# Fitting a helical minibinder to the Htaa protein

A tyrosine on a strand of the Htaa protein from Saccharothrix was the meeting point for two helices of a 77-residue minibinder. In the starting design, the binder lay against this residue and made hydrogen bonds to it, one of them to its backbone.

Target sequence: MTVFSSTSAAPSAARLTAQPLAGHAGGDFRLSGEGYPAHGRVLFTFHGGQIGETTADAAGRFAGVPVRVPDSFGDSAPGTQFTIGATSGPIYAETTFVITR

Starting binder sequence: MSLREFLAMLQLERYVARFVREASRTRTQREARQVFRRWLARVHREVDDSDDADRIGIALRKEAERFLDEGAARAAA

Modelled complex:
Amino acid sequence: MTVFSSTSAAPSAARLTAQPLAGHAGGDFRLSGEGYPAHGRVLFTFHGGQIGETTADAAGRFAGVPVRVPDSFGDSAPGTQFTIGATSGPIYAETTFVITR
Amino acid sequence: MSLREFLAMLQLERYVARFVREASRTRTQREARQVFRRWLARVHREVDDSDDADRIGIALRKEAERFLDEGAARAAA
Repeated sequence: MTVFSSTSAAPSAARLTAQPLAGHAGGDFRLSGEGYPAHGRVLFTFHGGQIGETTADAAGRFAGVPVRVPDSFGDSAPGTQFTIGATSGPIYAETTFVITR
Repeated sequence: MSLREFLAMLQLERYVARFVREASRTRTQREARQVFRRWLARVHREVDDSDDADRIGIALRKEAERFLDEGAARAAA
């Protein structure tokens, strides 16, 4: 095992999680992330539409940021999956959200 | 609309058009995601005003909907 490990490290990549992972149009949920620029402005999208923003902390993280599923998704069939994205400058991560009703 | 706002809009439209052209040539969602990440990085290297760069990045993400979301883009095909 080599100590330098530069080749074993994946490129630093942001991670995004949603809790809950499913909900209805107009419903609230929370976003957490890591691997973003320290103190960076993070813009959130749901199916490509902006739903909010936050500022990452000194460690490049944010936790439990409240956001809401846009009402316009009320016509979605239950079980439809949509992408939530979080972008800070050139750094992007995504996760899947399931519309329930 | 001011001259500055007009030029910013043209700049945004130019980035969007070029991204869409390249993304349309990809064959998989993974390739399209890579194109989006490259263009996002390019915008933030080339556009001096950070608010302009952020607006363009959001526009790229909106246009990427056709190529990145399995529920939207692939189901429609």

Nothing here was measured: every structure and every effect on binding is a computed prediction.

The binder's helix 2 ran from the target's Glu94, past that tyrosine, Tyr92, to a loop at Gly89 and Pro90. Helix 3 stretched from the target's Arg41 and Leu43 to another loop at His47. Each variant was built on the running best, the most favorably predicted design up to that point, and compared with it.

## Helix 1 and the contacts around the tyrosine

The first mutation, E13R, reversed the charge of the binder's Glu13, a helix 1 residue with no lasting target contact. The predicted grip stayed about as it was, and the mutation was not kept. Arg13 did not engage the target either, which probably explains the indifference.

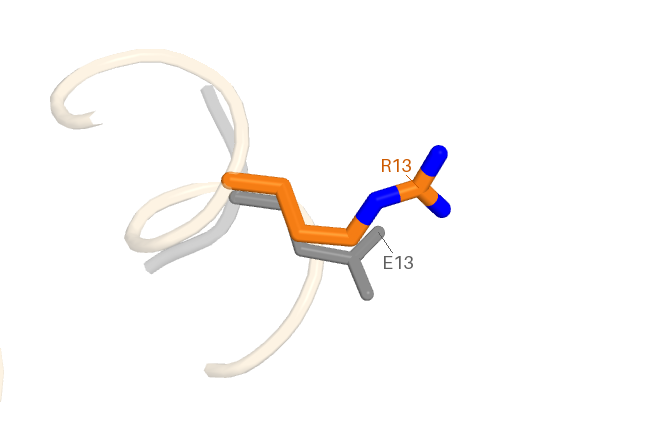
E13R, with the old side chain in gray and the new one in orange; target residues, blue in close-ups, are too distant to be drawn here. In every panel, a dashed line is a polar contact in that particular model; only those that persist from model to model count as bonds in the text.

R33Q and K62V came together. The binder's Arg33, on helix 2, had formed a salt bridge with the target's Glu94, while Lys62, on helix 3, only grazed the target's Gly48. The pair was predicted to bind far less avidly, and no reliable bound arrangement emerged. Neutral glutamine cannot replace a salt bridge, a plausible cause, although the two mutations were not separated.

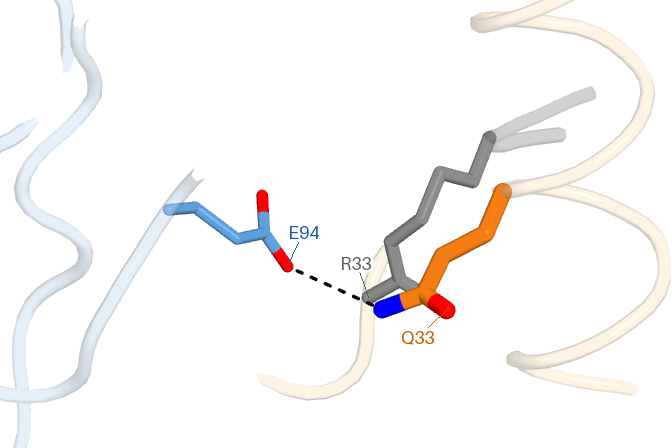
R33Q beside the target's Glu94.

I58R replaced the binder's Ile58, which rested on the target's Leu43 from helix 3. The predicted binding outlook was negative. The binder could not be placed with confidence, perhaps because a long, charged side chain is a poor partner for a hydrophobic leucine.

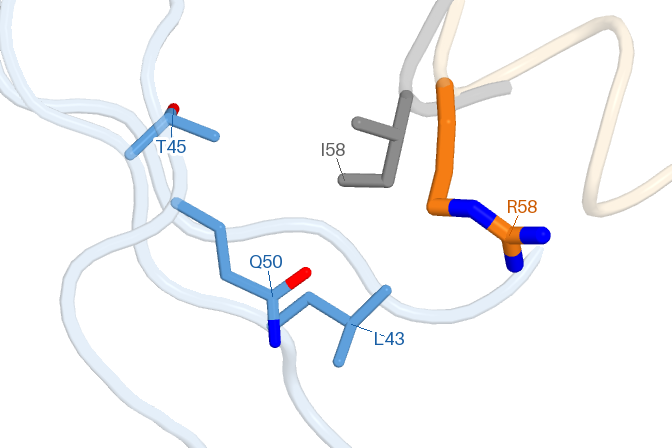
I58R with the target's Leu43, Thr45 and Gln50.

K62F put an aromatic ring where the binder's Lys62 had brushed the target's Gly48. The modelled grip was essentially unchanged, so the starting design remained the running best. Phe62 did settle against Gly48, but glycine offers little surface to bury, and the closer contact apparently added little.

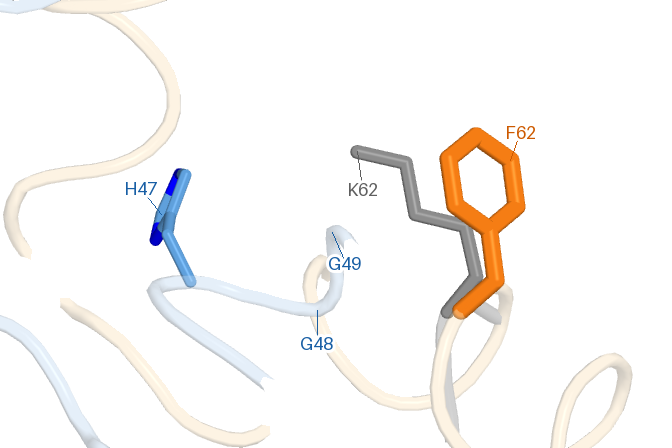
K62F next to the target's His47, Gly48 and Gly49.

## Helix 2 along Tyr92 and Pro90

R33H and L40F changed two helix 2 residues: Arg33, the partner of the target's Glu94, and Leu40, which nestled against the target's Thr87 and Pro90. This variant was expected to bind much less avidly, and it had no well-defined docked position. Histidine is shorter than arginine and mostly uncharged, while phenylalanine is bulkier than leucine. Either difference could have been responsible.

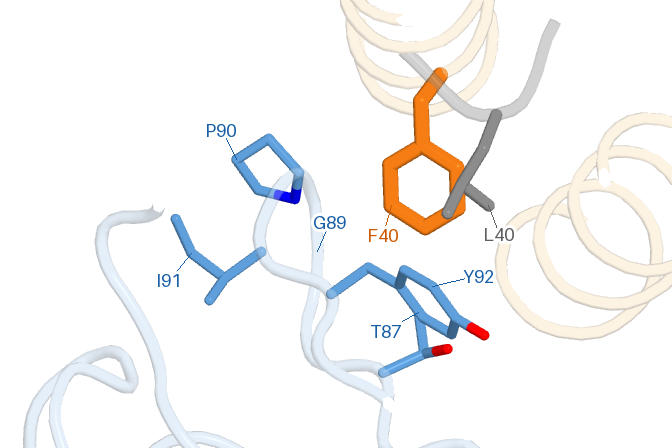
L40F among the target's Thr87, Pro90 and Tyr92.

R37L removed the binder's Arg37, which reached from helix 2 to hydrogen-bond with the backbone of the target's Tyr92. The computed outlook was strongly negative, with no dependable model of the complex. A leucine side chain cannot donate a hydrogen bond, so the loss of that anchor was the likely cause.

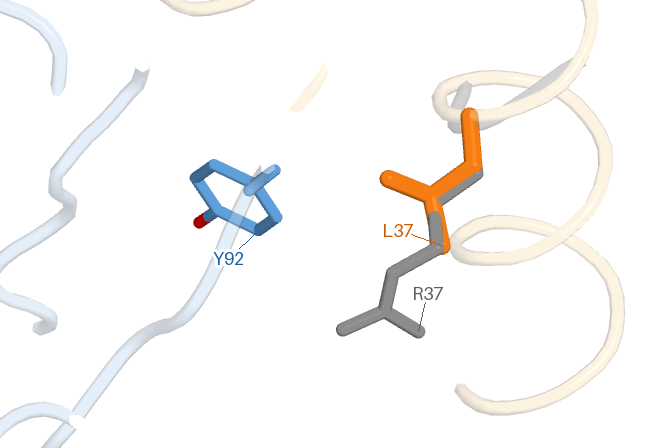
R37L laid onto the earlier design's pose, with the target's Tyr92.

R37V was paired with D54W. Besides Arg37 and its backbone bond, this replaced helix 3's Asp54, which made a salt bridge with the target's Arg41 and touched Leu43. The predicted grip loosened, and the binder's placement became uncertain. Both mutations traded a charged contact for a hydrophobic side chain, which may account for the decline. The contacts did not explain why it was smaller than with R37L alone.

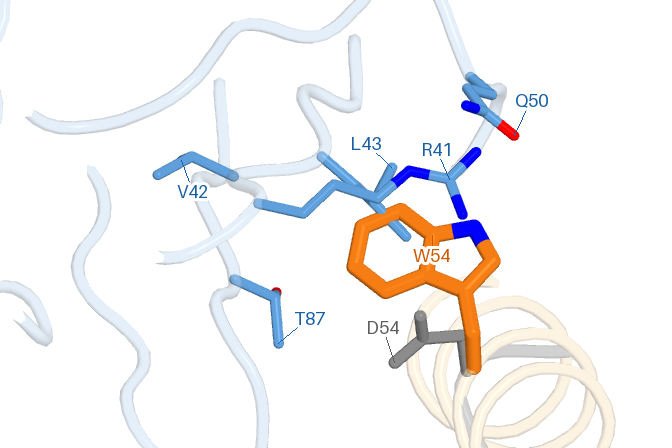
D54W laid onto the earlier design's pose, near the target's Arg41, Leu43 and Gln50.

L40F returned alongside H44Y. The binder's Leu40 sat on the target's Thr87 and Pro90, and His44, a helical turn away, leaned on Gly89 and Pro90 while hydrogen-bonding to the Gly89 backbone. Predictions suggested far less avid binding and gave no trustworthy pose. Two enlarged side chains may have crowded the loop. Since L40F appeared in another poor variant, tyrosine itself could not be blamed.

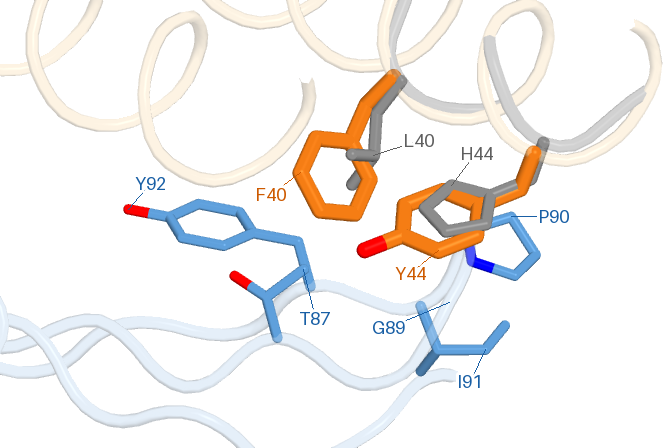
L40F and H44Y laid onto the earlier design's pose, with the target's Thr87, Gly89, Pro90 and Tyr92.

L40W changed only the binder's Leu40, over the target's Thr87 and Pro90. The modelled outlook was sharply negative, and no clear binding mode remained. Here the loss belonged to one position, suggesting that a space suited to leucine could not take a large ring. That reading also fit both variants containing L40F.

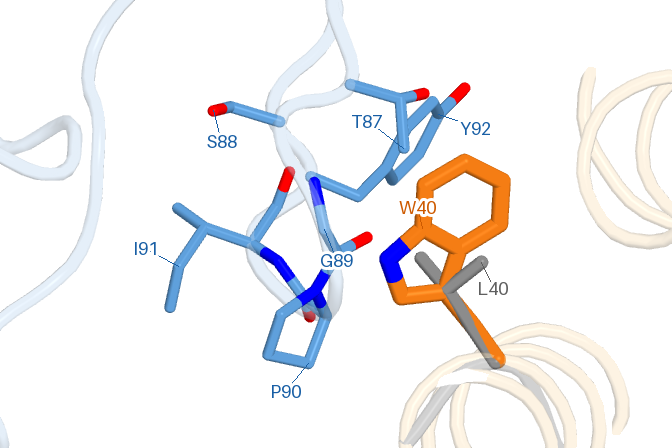
L40W laid onto the earlier design's pose, with the target's Thr87 through Tyr92.

## Helix 3 between Thr45 and Tyr92

S24R and R61Q altered the binder's Ser24, on helix 1 with no persistent target contact, and Arg61, on helix 3. Arg61 had lain against the target's Thr45, Gly48 and Tyr92 and hydrogen-bonded to the tyrosine. The predicted grip tightened, and this variant became the running best. Gln61 made hydrogen bonds to the target's Thr45 and Thr87, and the binder's Arg37 now also pressed against Tyr92. Arg24 found no steady partner. An amide suits threonine hydroxyls, but this variant alone could not show which mutation helped.

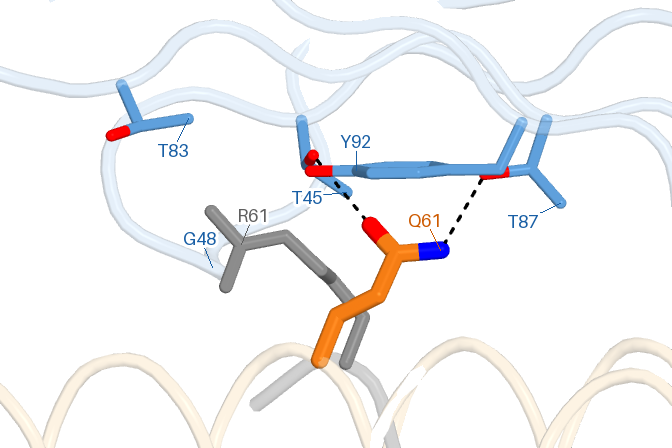
R61Q with the target's Thr45, Thr87 and Tyr92.

Q61R then exchanged that threonine-bonded glutamine for the original arginine, leaving Arg24 in place. The binder was expected to bind more avidly still, and it became the running best. Arg61 regained its contacts with the target's Thr45 and Tyr92 and added a salt bridge to Glu94, a likely advantage over glutamine. The design now differed from the start only by S24R, so the net gain traced to that mutation, though no direct contact explained it.

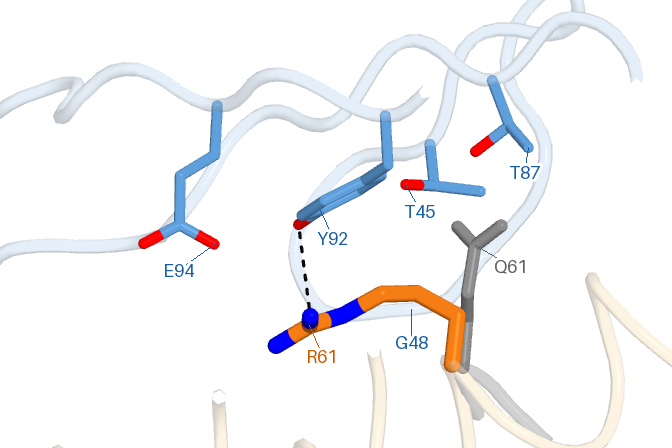
Q61R with the target's Thr45, Tyr92 and Glu94.

## Facing the Pro90 and Gly48 loops

A41L enlarged the binder's Ala41, a helix 2 residue that only just reached the target's Pro90. The predicted outlook was strongly negative, and the complex lost its defined arrangement. A light contact need not mean spare room: leucine probably kept the helix from sitting close to the loop.

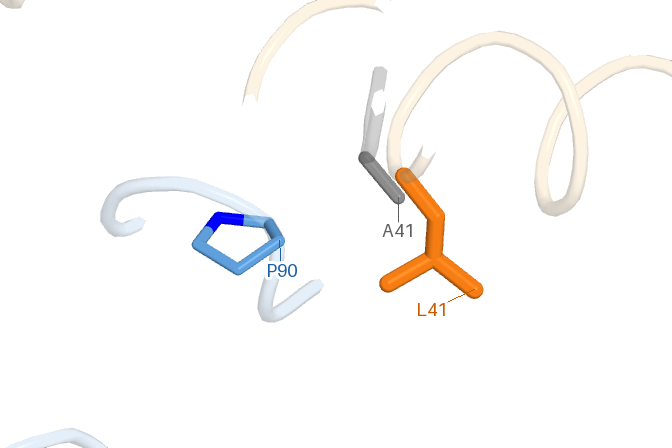
A41L beside the target's Pro90.

L40T and K62E changed the binder's Leu40, on the target's Thr87 and Pro90, and Lys62, which by now rested against the target's Gly48. The computed grip loosened greatly, leaving no credible pose. Threonine is smaller and more polar than leucine and may have left the proline poorly covered, but the charge reversal at position 62 could also have contributed.

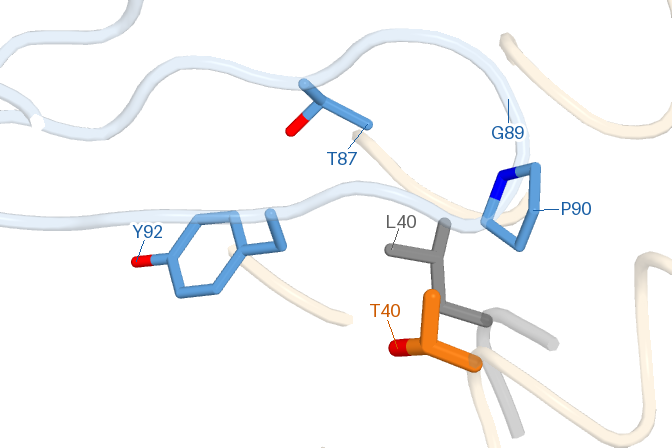
L40T with the target's Thr87, Gly89, Pro90 and Tyr92.

H44R replaced the binder's His44, which lay on the target's Gly89 and Pro90 and bonded to the glycine's backbone. Binding was predicted to be far less avid, with the binder's position unresolved. Arginine can donate hydrogen bonds too, so that ability was apparently not enough. The loop may favor a flat ring that holds its donor in a fixed place.

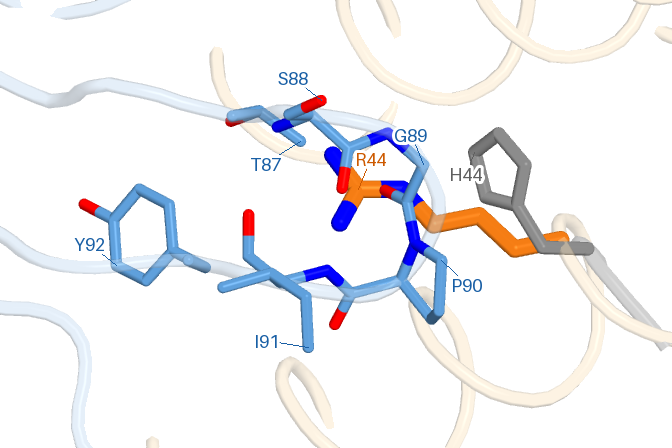
H44R laid onto the earlier design's pose, with the target's Thr87 through Tyr92.

## Beyond the contact surface and at its Gly89 edge

G71L gave a side chain to the binder's Gly71, which lay late in helix 3 without regular target contact. The modelled outlook was positive, and the mutation joined the running best. Leu71 made no steady contact either, so the interface offered no explanation. Leucine favors helices much more than glycine does and may have steadied helix 3.

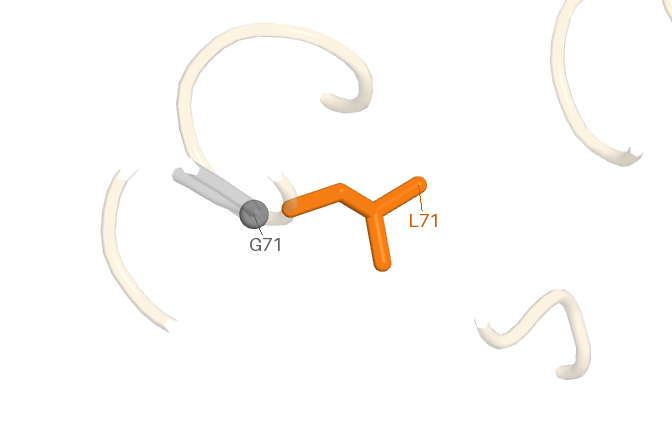
G71L, with no target residue close enough to be drawn.

E13R was tried again, now alongside Arg24 and Leu71, with the binder's Glu13 still lacking a stable target contact. The predicted grip tightened, and Arg13 was carried forward. It still had no lasting partner on the target, so contacts did not explain why a once neutral mutation now helped. Its effect may have depended on the rest of the binder.

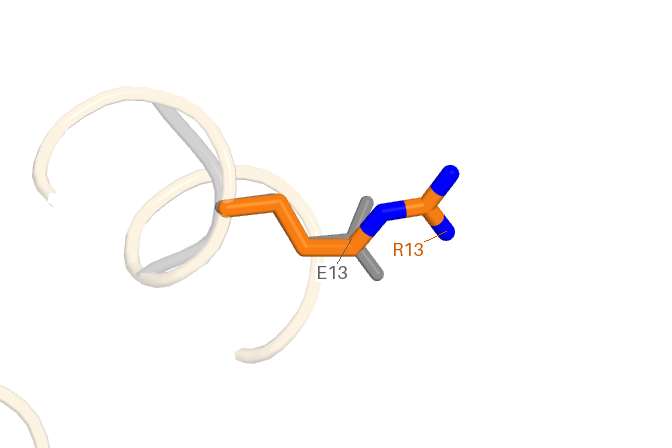
E13R, with no target residue near enough to appear.

H44W and F67V replaced the binder's His44, on the target's Gly89 and Pro90, and Phe67, a helix 3 residue with no consistent target contact. The variant was expected to bind more avidly, and both mutations entered the running best. Trp44 kept the packing on both loop residues and the hydrogen bond to the Gly89 backbone, while Val67 stayed out of the interface. Tryptophan, like histidine, carries an NH in a flat ring, which may be why it fit where arginine had not. Neither mutation was tested alone, so the credit could not be assigned.

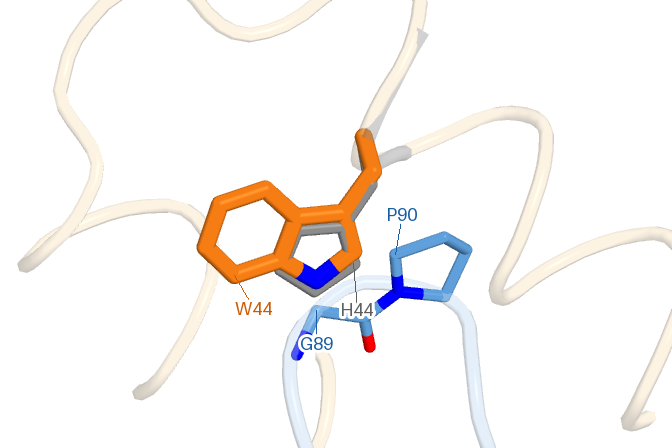
H44W against the target's Gly89 and Pro90.

## Helix 3 at His47 and Tyr92

E65Y replaced the binder's Glu65, which touched the target's His47 and hydrogen-bonded to it. The computed outlook was strongly negative, with no convincing bound structure. A carboxylate is a good acceptor for a histidine NH, whereas tyrosine is neutral, bulkier and probably placed its hydroxyl too far out to substitute.

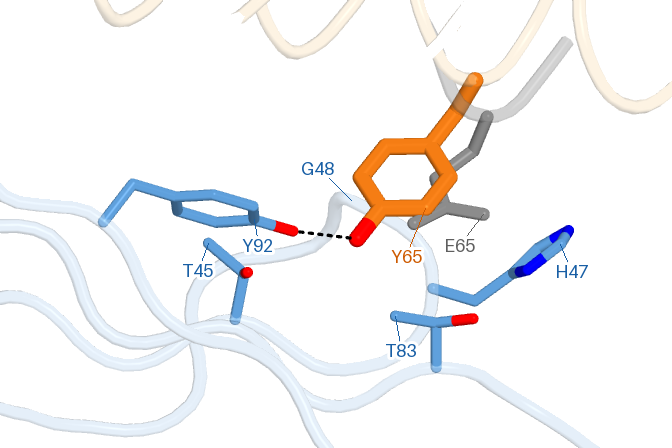
E65Y near the target's His47, Gly48 and Thr83.

R61A cut back the binder's Arg61, which lay against the target's Tyr92, hydrogen-bonded to it and formed a salt bridge with Glu94. The predicted grip loosened drastically, and the binder had no settled position. Arginine and glutamine had both reached polar partners on the target's strands, and alanine's methyl group presumably could reach none.

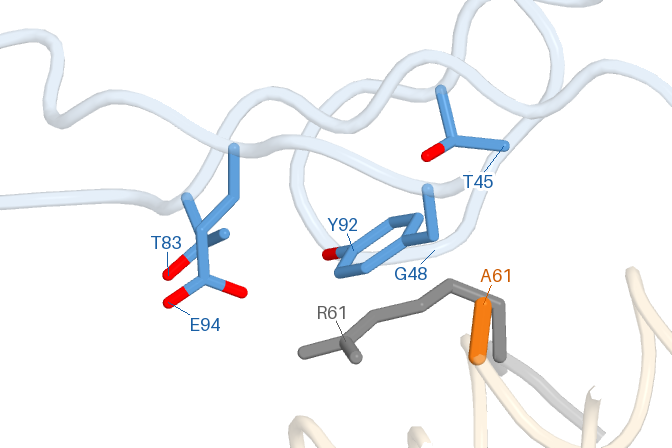
R61A with the target's Thr45, Tyr92 and Glu94.

## The whole interface

The best design overall carried E13R, S24R, H44W, F67V and G71L. It was predicted to bind far better than the start, with a confidently modelled interface.

Final binder sequence: MSLREFLAMLQLRRYVARFVREARRTRTQREARQVFRRWLARVWREVDDSDDADRIGIALRKEAERVLDELAARAAA

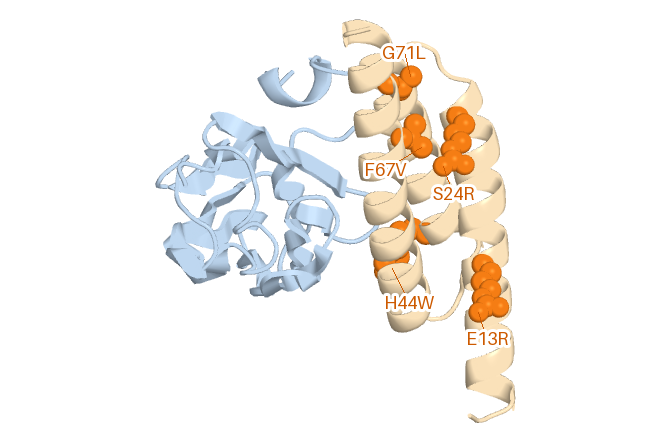
The final complex, with the target in pale blue, the binder in pale orange and the side chains that differ from the start as orange spheres.

On the binder's helix 2, the predictions favored arginine at position 33 for the target's Glu94 and at position 37 for the Tyr92 backbone, with the untested Phe36 resting on that tyrosine. Facing the target's Gly89 and Pro90, they favored a medium-sized aliphatic residue at 40, a small one at 41 and a ring with an NH donor at 44.

On helix 3, the favored design set Asp51 and Asp54 against the target's Arg41, hydrophobic Ile58 against Leu43, and Glu65 and Asp69 against His47. Position 61 called for a long polar side chain, preferably arginine spanning the target's Tyr92 and Glu94. Four of the five retained mutations made no steady target contact, so positions outside the interface also deserved attention.

The predictions argued against added bulk at binder positions 40 and 41, arginine at 44 or 58, tyrosine at 65, and nonpolar replacements for the arginines at 37 and 61. They favored a binder that kept its polar anchors and fitted closely around the proline loop without crowding it.